# Mutating a minibinder against an Acinetobacter lipoprotein

The starting design is a 76-residue minibinder that rests against its target, an Acinetobacter lipoprotein, mainly through two loops.

Target sequence: MKKKSFFTTSFLIYFLLIACTEKSKSEVEVIRNDNVNSIFTENGFGGVEVNQRINDEFIEIENSRVDNCFFAKNRKIKSDVDFQVLNNKISVISSNQLGVSTNLGIKVGDEESKIYEKYKNSVIDKKINPYGESQNDYSIIIWNHDKTKGTRYDIESKKIIGIKVGDTNLTLMEGCA

Starting binder sequence: MKRFRIRLRPKQVFSDFPKAYRKILEIIEEYKKEYGVDDDDDEDSVIVTEEDVERFFNYFARKGFPLRKLFKLEEV

Folding the sequences together gives this model.
Amino acid sequence: MKKKSFFTTSFLIYFLLIACTEKSKSEVEVIRNDNVNSIFTENGFGGVEVNQRINDEFIEIENSRVDNCFFAKNRKIKSDVDFQVLNNKISVISSNQLGVSTNLGIKVGDEESKIYEKYKNSVIDKKINPYGESQNDYSIIIWNHDKTKGTRYDIESKKIIGIKVGDTNLTLMEGCA
Amino acid sequence: MKRFRIRLRPKQVFSDFPKAYRKILEIIEEYKKEYGVDDDDDEDSVIVTEEDVERFFNYFARKGFPLRKLFKLEEV
Repeated sequence: MKKKSFFTTSFLIYFLLIACTEKSKSEVEVIRNDNVNSIFTENGFGGVEVNQRINDEFIEIENSRVDNCFFAKNRKIKSDVDFQVLNNKISVISSNQLGVSTNLGIKVGDEESKIYEKYKNSVIDKKINPYGESQNDYSIIIWNHDKTKGTRYDIESKKIIGIKVGDTNLTLMEGCA
Repeated sequence: MKRFRIRLRPKQVFSDFPKAYRKILEIIEEYKKEYGVDDDDDEDSVIVTEEDVERFFNYFARKGFPLRKLFKLEEV
């Protein structure tokens, strides 16, 4: 009867080795992919660019279409990101997901003051939200040099609640409306 | 008599201002209560007669939401 404990020890060692290998690979791959592919740049998000033509990876959001404008998800992007499509081209890319960041390290959830730290040498364009409850509900837009593309930070109660990048349609508060 | 469903477009159309979207949902509920609308349990739509379409949009304009394209209008 005491020889069964030796057999049980061998089974546990084998089981532990398999579990460790699987966990290590899965955790590393998931963490890397999420972190690398989850940032805004002035030109896009996750390899999708402003003014890029749409393809079959984009899925239209039901009831979002007005004329030649609609909102879409991309099935290969894990982050909660919306794509405004105008005339079959990506016009604005947006996210409200906590922790989504720009390449300057500004994140959804950060204090508004981080914008002024990172953009202290830039012209900042502030747009009041016409549907906001107070003067503290607005957007901050930083345009590129030729003013064809910009980065937008949506502010609520001195916190960044959303990040967008886009072309000149970036200033629209009603999206496709 | 023709009837229409007036449906609020999805929140993505409102450019990520959740307070505005929720406020509009509250105004839809207030409209239904004020005018005795007895439709299905869709919080984001109302069924009205053709005659009442202008009343609906005027109600929203008075509440500070004058853009009709915030809604999708479908004959039912």

The binder loop from R9 to F17 runs along target residues 61 to 66, crosses target F71 and reaches the target's C-terminal loop. The start of binder helix 1 meets target Y131, E156 and I161, while a second binder loop, around residues 65 to 70, touches target Y131, E174 and A177.

All structures and binding changes here are computed, not measured. Each candidate is made from the working design, the best so far, and compared with it. Residues belong to the binder unless marked as the target's.

## Candidate 1: L67K

L67, in the second loop, lies against target E174 and becomes lysine. The model reports greatly impaired binding, with no reliable placement of the binder. A positive charge beside a glutamate looks attractive, and without a trustworthy pose the loss goes unexplained. L67 stays.

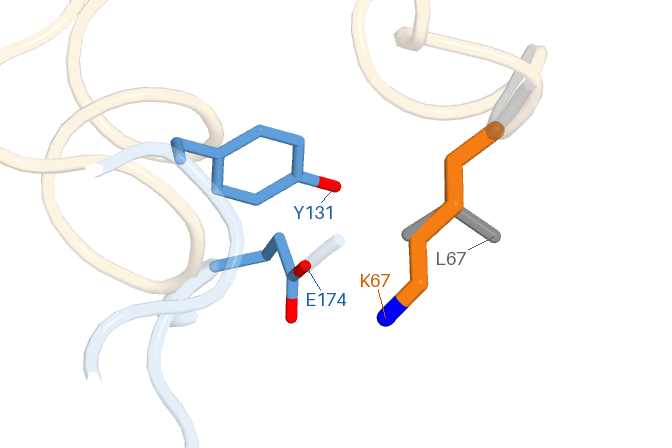
L67K laid onto the earlier pose near target Y131 and E174, with the old side chain gray, the new one orange and target residues blue. Dashes in these pictures mark polar contacts in a single prediction; the text counts only contacts that most of the models share.

## Candidate 2: D16L

Loop residue D16 forms a salt bridge with target K164 but sits near the like charge of target D154. Changing it to leucine weakens the predicted interaction. The binder adopts a different pose, with L16 against target F71. The greasy side chain may prefer that ring to the charged patch. The mutation is dropped.

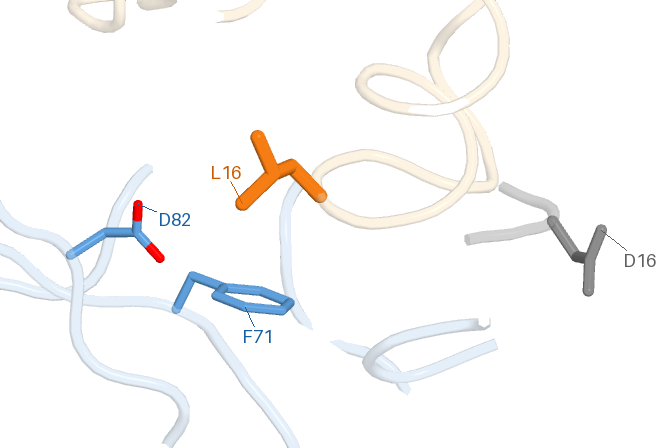
D16L near target F71 and D82, with the old binder laid onto the new pose.

## Candidate 3: Q12V and P18M

Loop residue Q12 touches target I61, F71 and D82, and P18 in helix 1 touches target I161. With valine and methionine in their places, predicted affinity falls sharply, and no dependable pose emerges. Either losing glutamine's reach or losing proline's rigidity could be responsible. Neither mutation is kept.

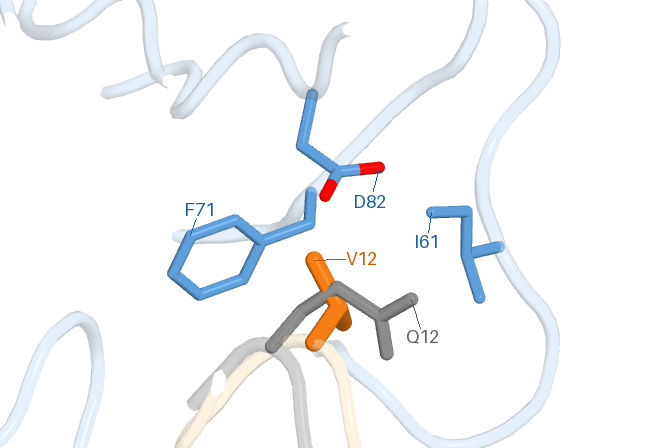
Q12V beside target I61, F71 and D82.

## Candidate 4: F65W and L70W

Tryptophan replaces both F65, which touches target Y131, and L70, which touches target E174. The model returns essentially unaltered binding. Both new rings in this loop meet target Y131, and S15 gains a hydrogen bond to target K164, but V13 loses its backbone bond to target G175. The changes may cancel, and the working design stands.

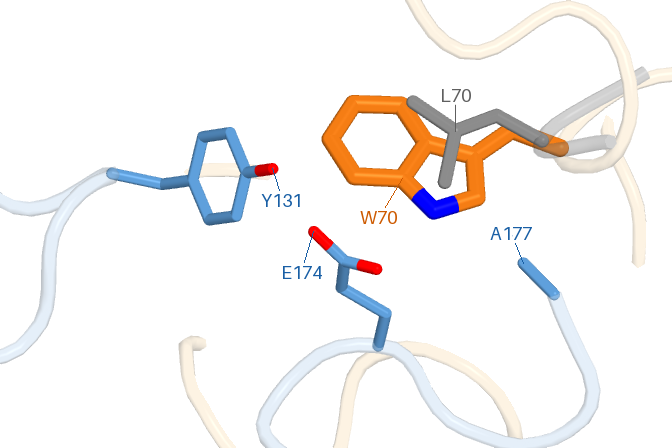
L70W with target Y131, E174 and A177.

## Candidate 5: K69V

Loop residue K69 lies against target V66 and A177 and forms a salt bridge with target D67. Valine here leaves the predicted interaction about the same. It keeps the nonpolar contacts, so the bridge seems dispensable, although a new one between K23 and target E133 may compensate. K69 stays.

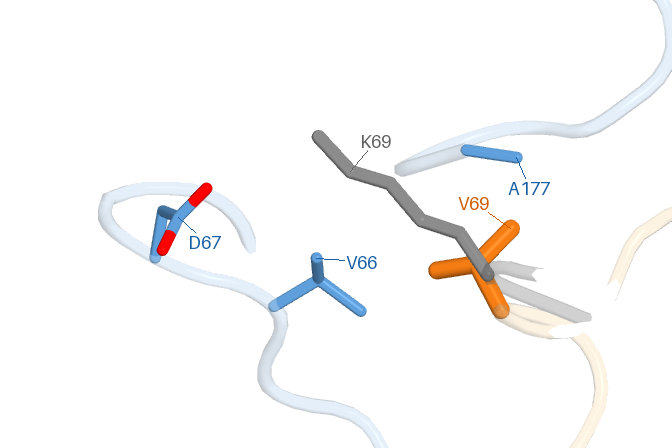
K69V beside target V66, D67 and A177.

## Candidate 6: R9K and D16E

R9 hydrogen-bonds to the backbone of target N63 and R65 and touches target V66, while D16 pairs with target K164. Both mutations preserve charge. With them, computed affinity drops steeply, and the model cannot place the binder with confidence. Side-chain geometry probably matters at one or both sites, and the pair is discarded.

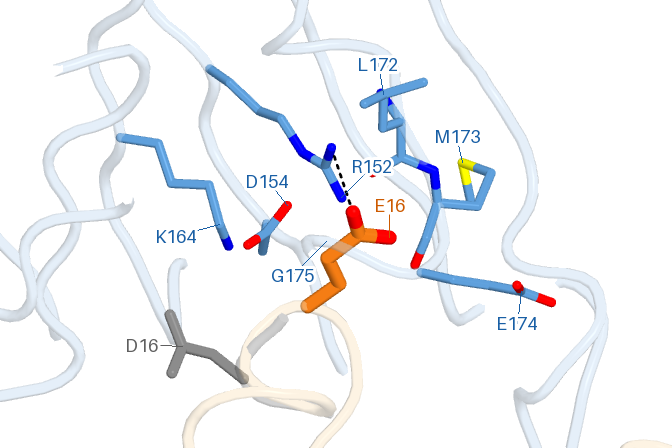
D16E among target R152, D154, K164 and residues 172 to 175.

## Candidate 7: V13F

Loop residue V13 touches target S64 and F71, and its backbone bonds to that of target G175. For phenylalanine here, the model gives greatly improved binding. F13 keeps those contacts and also reaches target V66, E174, C176 and A177, apparently filling a pocket that valine leaves partly empty. Nearby, S15 gains hydrogen bonds to target N96 and K164, and D16 leaves target D154 and K164. This becomes the working design.

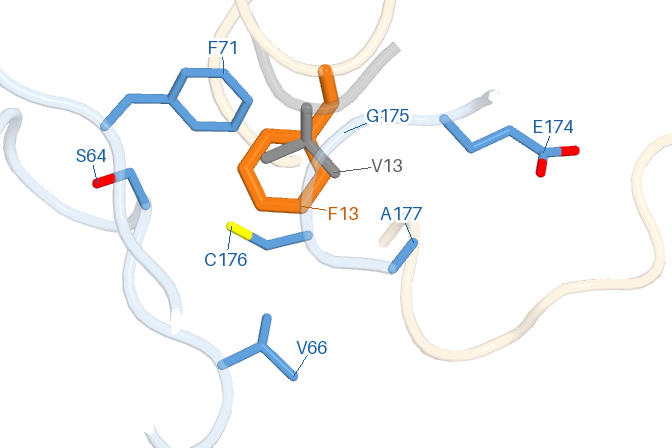
V13F among target S64, V66, F71 and residues 174 to 177.

## Candidate 8: P10N and K69R

Asparagine replaces loop residue P10, which rests on target I61, N63 and S64, and arginine replaces K69, the partner of target D67. Together they greatly weaken the modelled interaction. N10 bonds to the backbone of target E62, R69 keeps only target A177, and R9 loses its bonds to the target backbone. Proline may hold R9 in position, though its role is not isolated here. Both mutations are dropped.

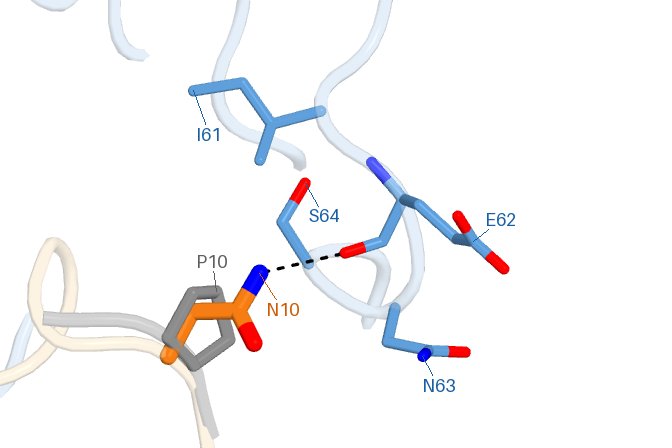
P10N beside target I61, E62, N63 and S64.

## Candidate 9: P10L

P10 alone now changes, offering leucine to target I61, N63 and S64. Predicted affinity falls a long way, and no credible pose remains. With both a polar and a nonpolar replacement faring badly, the likely requirement is proline's compact ring and constrained backbone. P10 stays.

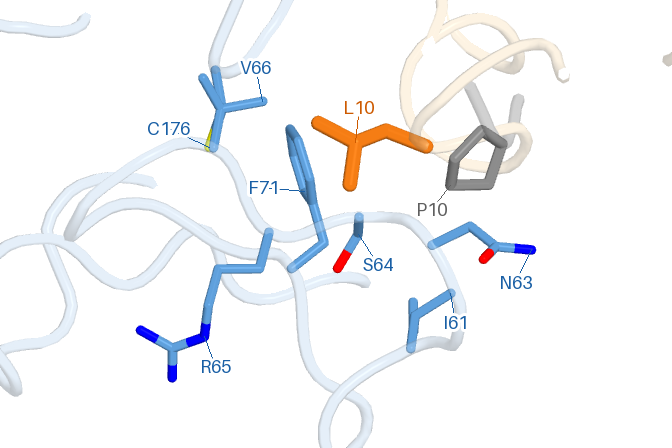
P10L laid onto the earlier pose, near target I61, N63, S64 and F71.

## Candidate 10: D16G and D39E

D16 now forms a salt bridge with target R152, touches target M173 and has a backbone hydrogen bond with target N129. Loop residue D39 has no lasting target contact. The model finds binding about unchanged with glycine and glutamate there. G16 only grazes the target, E39 stays clear, and F17 gains contact with target M173. The aspartate at 16 appears unnecessary, but the pair is not adopted.

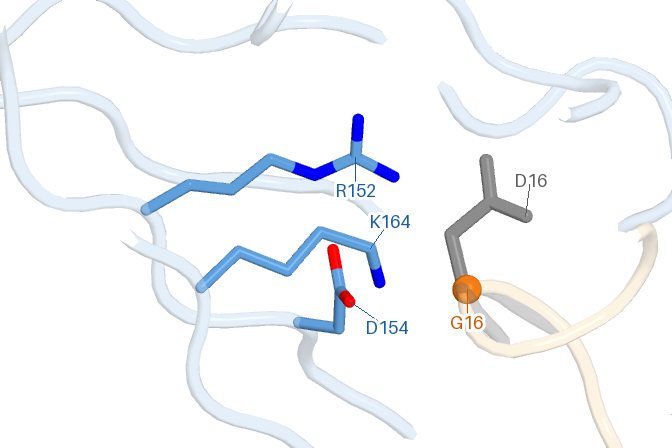
D16G near target R152, D154 and K164, with the old binder laid onto the new pose.

## Candidate 11: Q12E

Q12 lies against target I61, F71 and D82, and in the working design hydrogen-bonds to that aspartate. Swapping its amide for an acid severely weakens the predicted interaction. E12 keeps the same neighbours but loses the bond, probably because a carboxylate has no hydrogen to donate and repels target D82. Q12 stays.

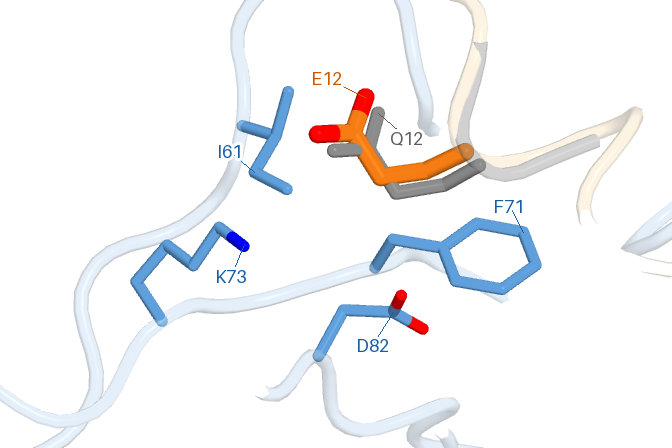
Q12E with target I61, F71, K73 and D82.

## Candidate 12: D16G and L67N

Glycine again removes the side chain that meets target R152 and M173, while asparagine replaces L67 against target E174. With this pair, predicted affinity rises. G16 makes only glancing contact, and N67 stays against target E174 while adding a hydrogen bond to it. F13 loses its backbone bond to target G175. Since D16G changes little alongside D39E, the N67 bond is a plausible source of the gain, but L67N is not tested alone. Both mutations join V13F in the working design.

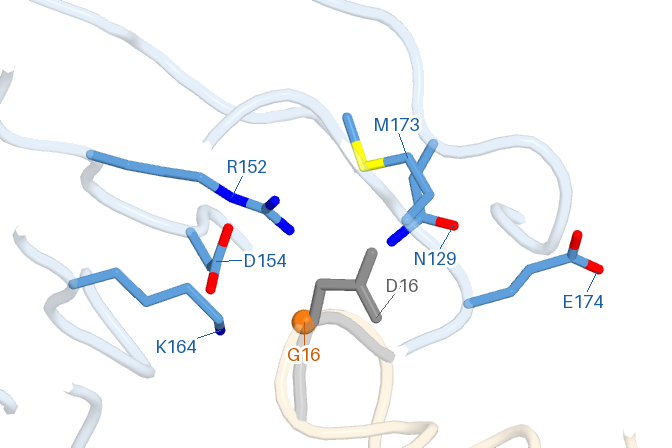
D16G among target N129, R152, D154, K164, M173 and E174.

## Candidate 13: Q12R and F13V

Arginine replaces Q12 beside target D82, and F13, seated between target F71 and the target's C-terminal loop, returns to valine. The model shows heavily impaired binding. R12 forms a salt bridge with target D82 but approaches the positive target K73. V13 regains the backbone bond to target G175 yet packs only against target F71. Emptying the pocket probably costs much, and repulsion may add to it. Neither mutation is kept.

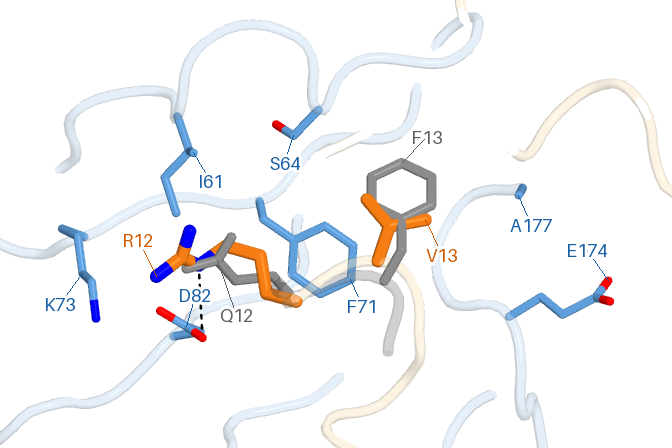
F13V and Q12R with target I61, S64, F71, K73, D82, E174 and A177.

## Candidate 14: F13A and R62K

F13, touching target S64, V66, F71 and residues 175 to 177, becomes alanine. R62, in helix 2 and without steady target contact, becomes lysine. The pair weakens the computed interaction greatly. A13 scarcely reaches the target and K62 remains off it, so the missing ring is the likelier cause. The working design stands.

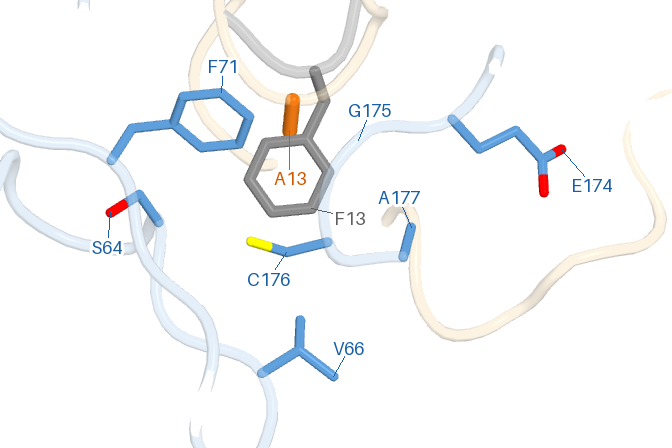
F13A among target S64, V66, F71 and residues 174 to 177.

## Candidate 15: F14L

F14 sits in the main binding loop but makes no consistent target contact. With leucine there, expected affinity stays about where it is. L14 only brushes target Y131, M173 and E174, suggesting that this side chain contributes little to the interface. F14 is retained.

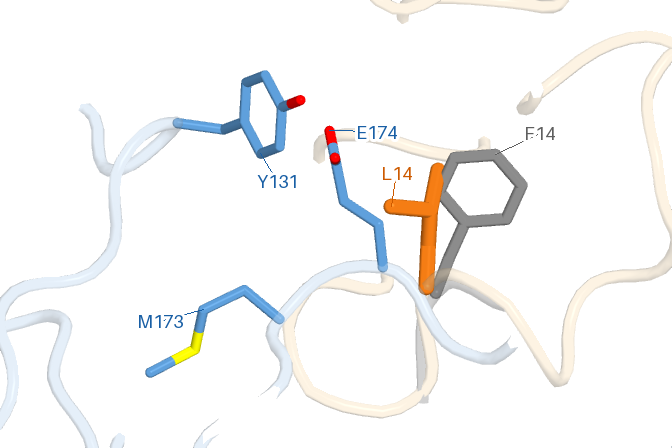
F14L near target Y131, M173 and E174.

## Candidate 16: Q12W

Tryptophan replaces Q12, which touches target I61 and F71 and bonds to target D82. The model predicts much poorer binding. W12 still meets target F71 and D82, but lacks both the hydrogen bond and the contact with target I61. Aromatic bulk seems no substitute for a well-placed amide, and Q12 stays.

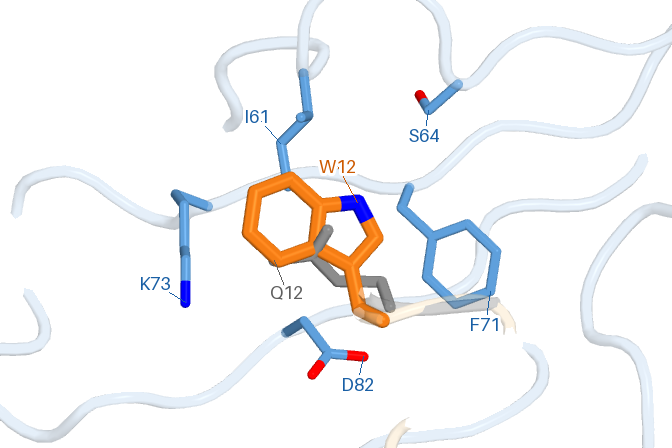
Q12W with target I61, S64, F71, K73 and D82.

## Candidate 17: F60M and R62E

F60 and R62, both in helix 2 and neither in stable contact with the target, become methionine and glutamate. This leaves the predicted interaction essentially alone. Neither new side chain engages the target, which probably explains why even a charge reversal is tolerated. The pair is not carried forward.

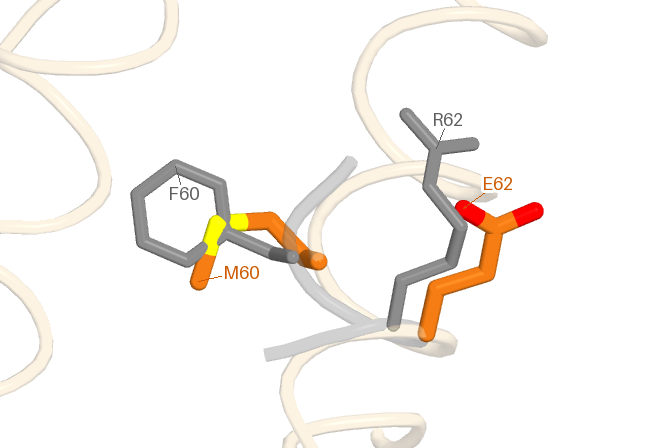
F60M and R62E, with no target residue close enough to draw.

## Candidate 18: E34R and D41K

E34 in helix 1 and D41 in a loop, both off the interface, switch from negative to positive. Modelled affinity holds roughly level. R34 and K41 find no target partner either, so charge at these sites seems to matter little. The working design is unchanged.

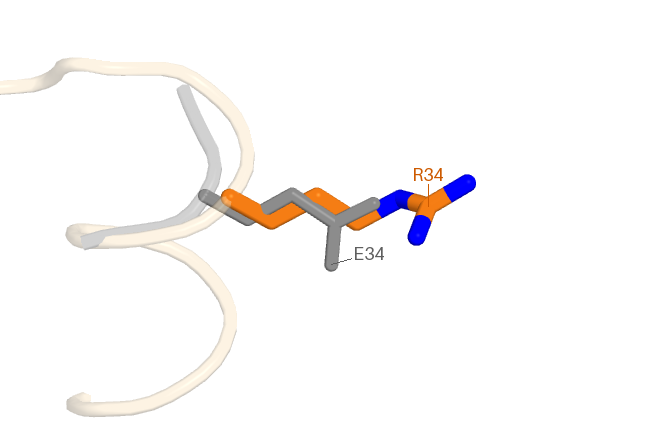
E34R, with no target residue near enough to show.

## The final design

The best design is candidate 12, carrying V13F, D16G and L67N. Its interface is confidently modelled, and its predicted binding is far better than that of the starting design.

Final binder sequence: MKRFRIRLRPKQFFSGFPKAYRKILEIIEEYKKEYGVDDDDDEDSVIVTEEDVERFFNYFARKGFPNRKLFKLEEV

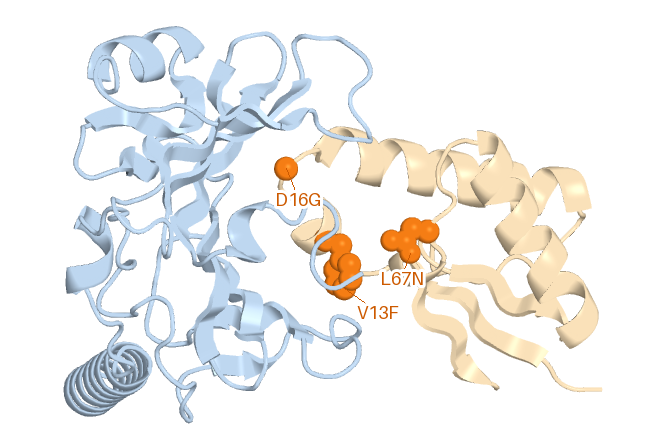
The whole final complex, with the target pale blue, the binder pale orange and side chains that differ from the start as orange spheres.

## What this target wants from a binder

The predictions most clearly favor phenylalanine at position 13, filling the space between target S64, V66, F71 and residues 175 to 177. That packing appears to count for more than the backbone bond to target G175. They also favor proline at 10 against target I61, N63 and S64, and glutamine at 12 to hydrogen-bond with target D82.

Asparagine at 67, bonding to target E174, is favored together with glycine at 16. Supporting contacts include R9 with the target backbone, S15 with target N96 and K164, P18 with target I161, and the rings of F17 and F65 with target Y131, though none of these positions is tested alone.

The predictions argue against small side chains at 13, replacing proline at 10, an acid or a bulky ring at 12, leucine at 16 and lysine at 67. Salt bridges from positions 16 and 69 look expendable, and mutations away from the interface offer little. On this surface, the model favors close fit and well-placed hydrogen bonds over simply matching charges.